Researcher: A helix-borne tryptophan stands out at this site on bacterial glycerol-3-phosphate cytidylyltransferase.
The target sequence is MYSGGTFDIPHRGHLDLLRWCREIAGEGEVVIALNTDEFVEEYKGKRPIMEYEDRKAILEAFTDLVDRVVENSGGADSKPAILEVDPDVIVVGSDWLMKDYCAQMDFSPEWLEEHGIALCYIPRQLDRSTTQIKEKIKSQ
The starting minibinder is QYELNVPYARADDPREKRLALEETPRGWVWTAYVDGRPAAAVQTSREILSVRPIERDGYLFARLRILN

A model of the two together, with the target as the first chain:
Amino acid sequence: MYSGGTFDIPHRGHLDLLRWCREIAGEGEVVIALNTDEFVEEYKGKRPIMEYEDRKAILEAFTDLVDRVVENSGGADSKPAILEVDPDVIVVGSDWLMKDYCAQMDFSPEWLEEHGIALCYIPRQLDRSTTQIKEKIKSQ
Amino acid sequence: QYELNVPYARADDPREKRLALEETPRGWVWTAYVDGRPAAAVQTSREILSVRPIERDGYLFARLRILN
């Protein structure tokens, strides 16, 4: 299975996502496609607080949950990283159900069908976020 | 065929839950609603052969069997 993200300033929401990815994958491989600093700046307007190599190292430390970390080398185009992984399923938070996740990842429903990829939306822990952590730090 | 175990709610969540499975022209969509809002879903071009709700570790999951 494949899940893409930034994982800047890890928090419980990231941990819950990784645990659910492990549950969903079962005996299968859990692969995280990690966003580059440049891509995050392009679509969010700011670079992550943590350097890419530090974000990667932290993810790789979850050896019971994460099998591999690959670079999102295509930027806004997720297809190169997805094809490298060759997943049966892409996992994303359910907040994307009311948005256009296919457009965000630069693939189509037809492309998913062609490659036999299921799209799985899971509940999100909305009481934790990197933004909330940043705001709390600023207010201290 | 393969299996997905998809979390959709805490087991102790008092809100109303509804599971729906729909065949569409593009394939199959399973959705779990909590309090009338979608909380989890699976979209696939493959046939979803069965859906079985399970409870594990304080969470409710749907076990989906999908034709490979």
How do they meet?

Modeller: The binder's fourth strand pairs with the target strand carrying L119 and Y121, while its first strand reaches the tryptophan, W20. All structures and replacement effects here are computed predictions, not measurements.

Researcher: What do P7V and Q43F do? Binder P7 rests against target W20, I24 and I122; Q43 pairs with target L119's backbone and touches Y121.

Modeller: They bring a large predicted loss. V7 trades target I24 for P123, F43 adds L97, and binder R26 loses its contacts. Proline's compact ring may suit that hydrophobic patch better, though either replacement could be responsible.

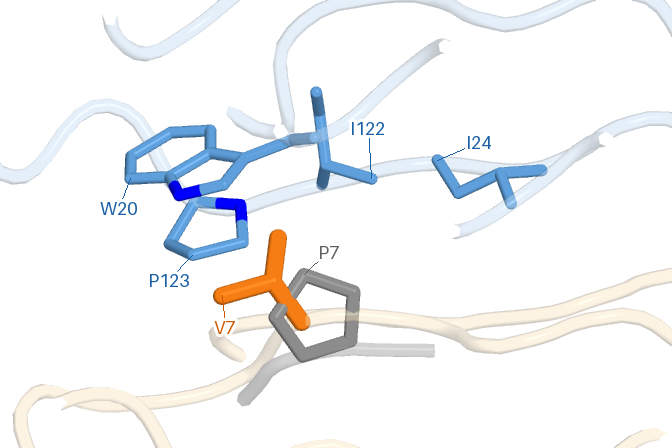
P7V beside target W20, I24, I122 and P123, with the old side chain gray, the new orange and the target blue. Each close-up shows one of several predicted models, with close polar atoms joined by dashes; the text counts only contacts that most of the models share.

Researcher: And P38I with R56A? P38 touches target L97, and R56 forms a salt bridge with target E23.

Modeller: Predicted binding is weaker. I38 still reaches L97, but the bridge disappears, as does binder A39's backbone hydrogen bond to target S94. Either loss could matter.

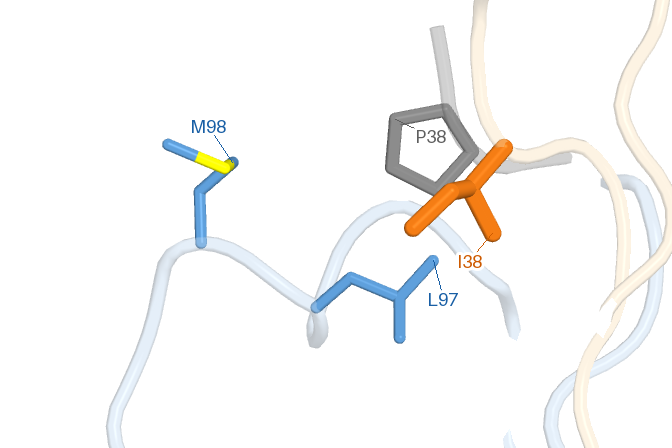
P38I near target L97 and M98.

Researcher: V6 lies against target C120, and A39 bonds to S94. How do V6Y and A39L fare?

Modeller: The calculation strongly disfavors them and finds no reliable binding arrangement. Tyrosine may be too bulky against the target strand.

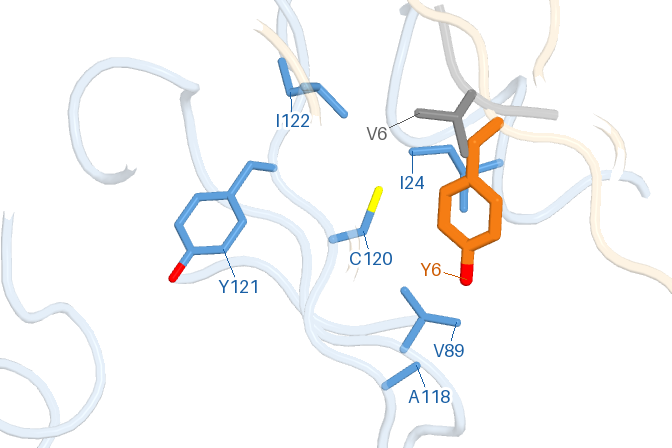
V6Y among target I24, V89, C120 and I122.

Researcher: What about R26Y with A40Y? R26 touches target P109 and forms a salt bridge with E110; A40 grazes target L97, Y121, I122 and P123.

Modeller: The predicted effect is strongly negative, and the binder's placement becomes uncertain. Lost charge pairing or crowding at position 40 could explain it.

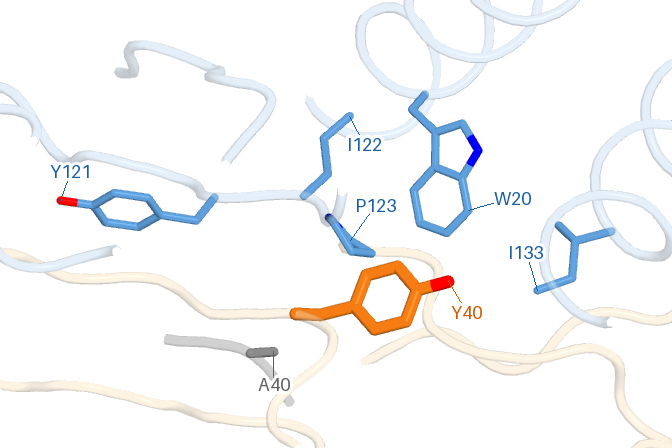
A40Y near target W20, Y121, I122 and P123.

Researcher: Consider P7S and A41G. P7 fills the W20 patch, while A41 touches target L97 and Y121 and pairs with Y121's backbone.

Modeller: Predicted binding is much weaker, with no dependable complex. Both replacements remove hydrophobic surface and may loosen the backbone.

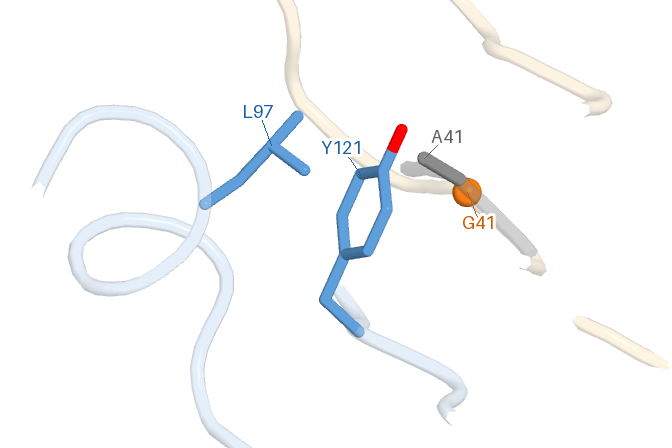
A41G beside target L97 and Y121.

Researcher: Does A39M with F61H change anything? A39 has its S94 bond, and F61 only brushes target E23.

Modeller: The prediction is essentially unchanged. M39 keeps the bond, which needs no particular side chain, and H61 brushes target W20 and E23. Room for methionine suggests V6Y was the greater problem beside A39L.

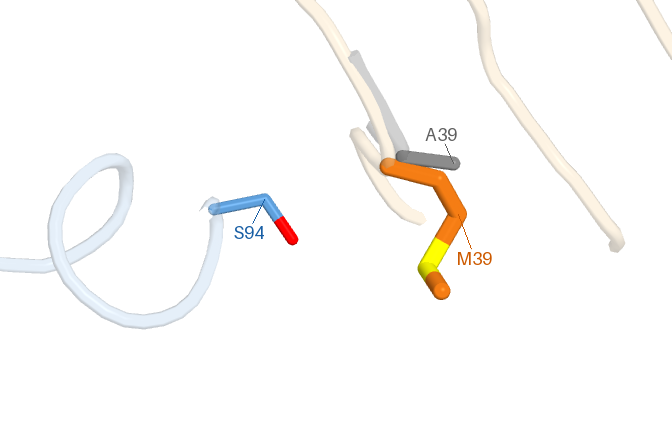
A39M beside target S94.

Researcher: How about A39V with Q43A, at the residues bonding to target S94 and L119?

Modeller: The predicted effect is neutral. Both backbone bonds survive, A43 gives up touching target Y121, and binder R26 adds a salt bridge to target E113. Glutamine's side chain seems dispensable.

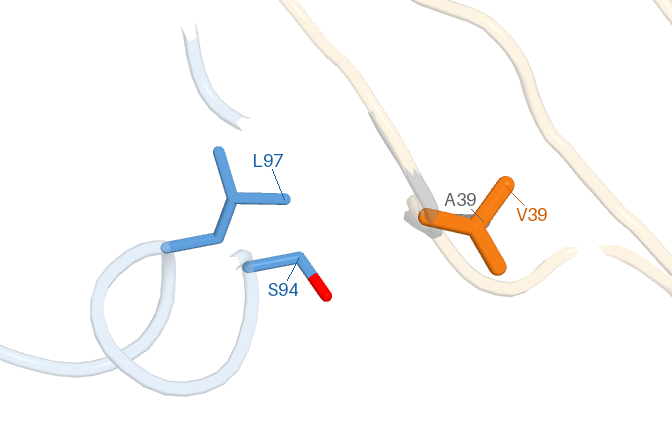
A39V near target S94 and L97.

Researcher: Take A41G with R46Q. A41 touches target L97 and Y121, and R46 skims target G116.

Modeller: There is no clear predicted gain or loss. G41 keeps only the backbone bond to Y121, and Q46 makes no lasting contact. Since glycine is tolerated here, P7S probably drove the earlier loss.

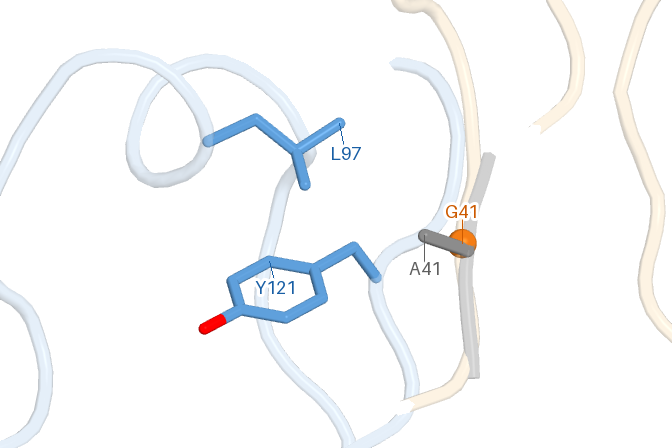
A41G beside target L97 and Y121.

Researcher: What if R26E accompanies A40Y? R26 holds target P109 and E110, while A40 lightly meets the region around Y121.

Modeller: This variant is heavily disfavored by the calculation. E26 loses contact, plausibly repelled by target E110 and E113. Y40 presses against target W20, I122 and P123, while binder Y59 loses W20, P7 loses I122 and A39 loses S94. The ring may be displacing existing contacts.

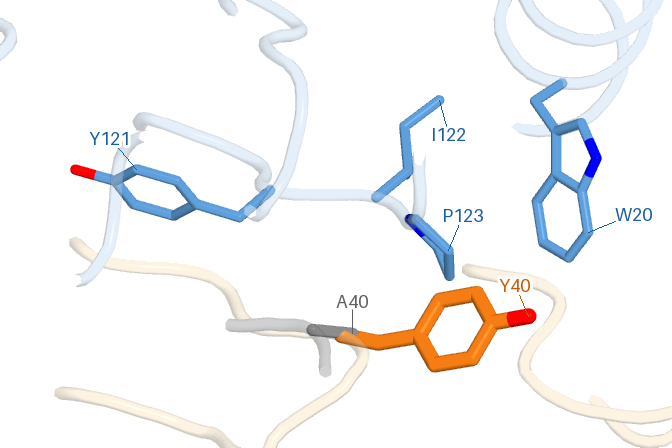
A40Y against target W20, Y121, I122 and P123.

Researcher: And A40S with Q43E? A40 makes those glancing contacts, and Q43 meets target L119 and Y121.

Modeller: Predicted binding holds level. S40 still only grazes the target, and E43 retains both of glutamine's contacts. Serine is probably small enough to fit.

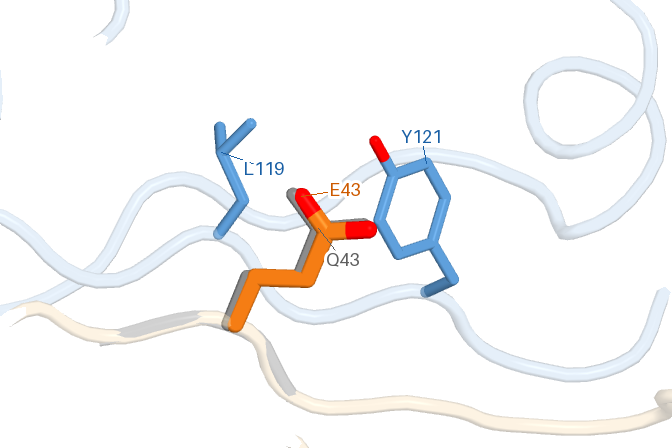
Q43E beside target L119 and Y121.

Researcher: L4 sits against target V89, and A40 lies close to I122. What follows from L4F and A40H?

Modeller: A steep predicted loss follows, without a trustworthy placement. Another ring at position 40 suggests crowding, although phenylalanine could also fit poorly.

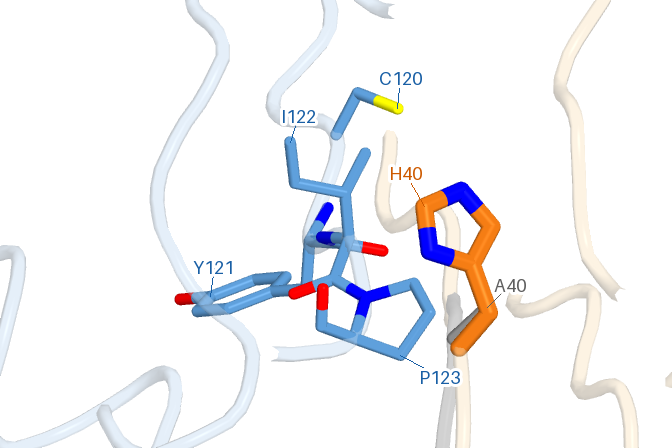
A40H near target C120, Y121, I122 and P123.

Researcher: What about P7G with Q43L, changing the contacts with target W20, I24 and I122, and with L119 and Y121?

Modeller: The predicted effect is sharply negative, with no convincing complex. Position 43 accepts alanine and glutamate, so losing proline's packing and rigidity is the likelier cause.

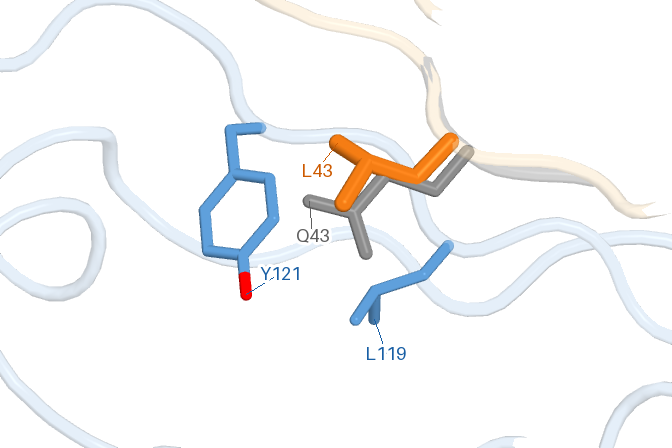
Q43L beside target L119 and Y121.

Researcher: How do A41E and L67A compare? A41 touches target L97 and Y121, whereas L67 has no regular partner.

Modeller: They give a predicted gain, and this variant becomes the parent sequence. E41 keeps alanine's contacts, A67 stays clear of the target, and binder N5 gains a hydrogen bond to target E23's backbone. Glutamate's longer chain may cover L97 and Y121 better, but neither replacement is isolated.

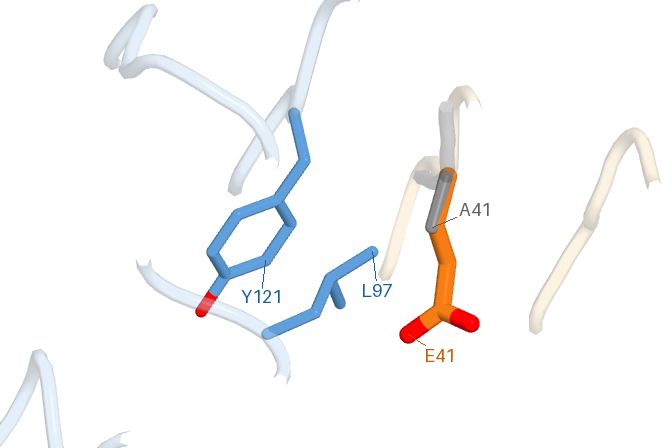
A41E beside target L97 and Y121.

Researcher: On that parent sequence, what do L4R and A40L do? L4 touches target V89; A40 grazes Y121, I122 and P123.

Modeller: Predicted binding is far weaker, and no reliable arrangement emerges. Arginine brings charge to a hydrophobic contact, and leucine may overfill position 40.

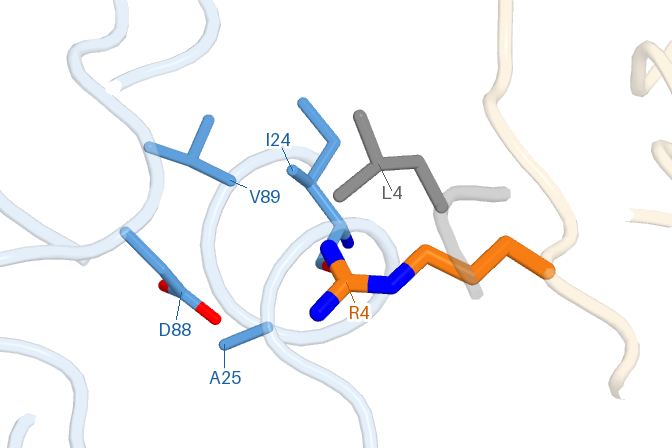
L4R near target I24, A25, D88 and V89.

Researcher: And P38I with E41I? Both original residues touch target L97, and E41 also engages Y121.

Modeller: The calculation disfavors them by a wide margin. I41 keeps Y121, but neither isoleucine holds L97, and the S94 bond vanishes. That bond goes in both P38I variants, suggesting proline positions the neighboring backbone.

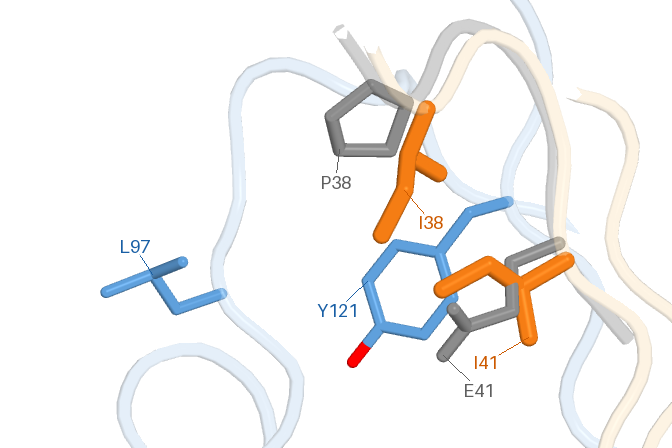
E41I and P38I near target L97 and Y121.

Researcher: What of A20V with A39K? Binder A20 has no stable target contact, and A39 bonds to target S94.

Modeller: The predicted effect is positive, so both enter the parent sequence. V20 stays off the interface, and K39 keeps the same bond. These contacts do not explain the gain.

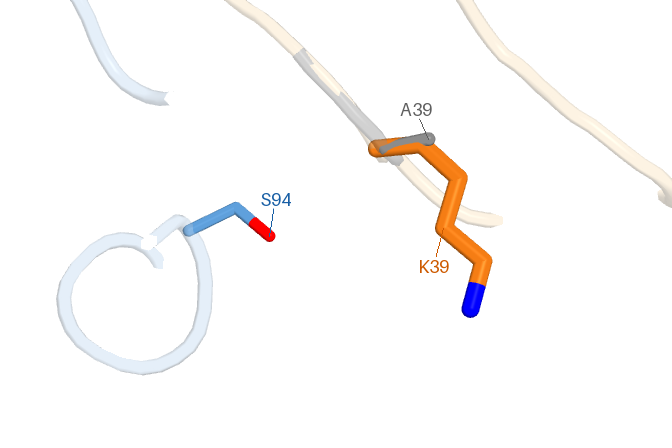
A39K beside target S94.

Researcher: Which design is best overall?

Modeller: The one carrying A20V, A39K, A41E and L67A, with a confidently modelled interface and far stronger predicted binding than the start.
Its sequence is QYELNVPYARADDPREKRLVLEETPRGWVWTAYVDGRPKAEVQTSREILSVRPIERDGYLFARLRIAN

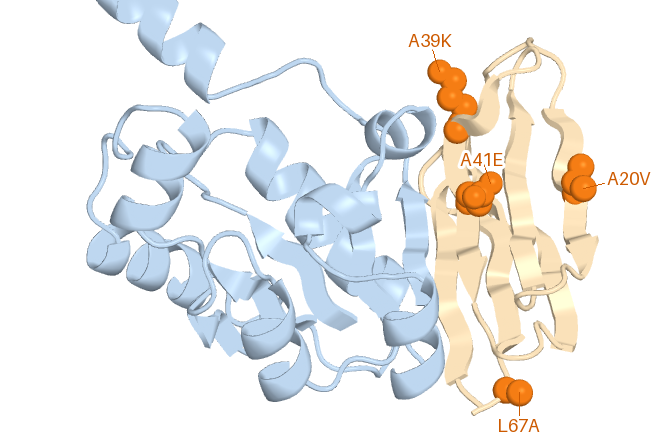
The final complex, with the target pale blue, the binder pale orange and changed side chains as orange spheres.

Researcher: What does this target want from a binder?

Modeller: The predictions favor backbone bonds from binder positions 39, 41 and 43 to target S94, Y121 and L119. Side chains can vary there, with K39 and E41 in the best design. They also favor P7 against target W20, I24 and I122, P38 against L97, and a small alanine or serine at position 40.

Less certainly, because replacements come in pairs, they favor aliphatic L4 and V6 against target V89 and C120, R26 facing target E110 and E113, and R56 facing E23. The changes to avoid are replacing either interface proline, adding bulk at positions 6 or 40, and removing those positive charges.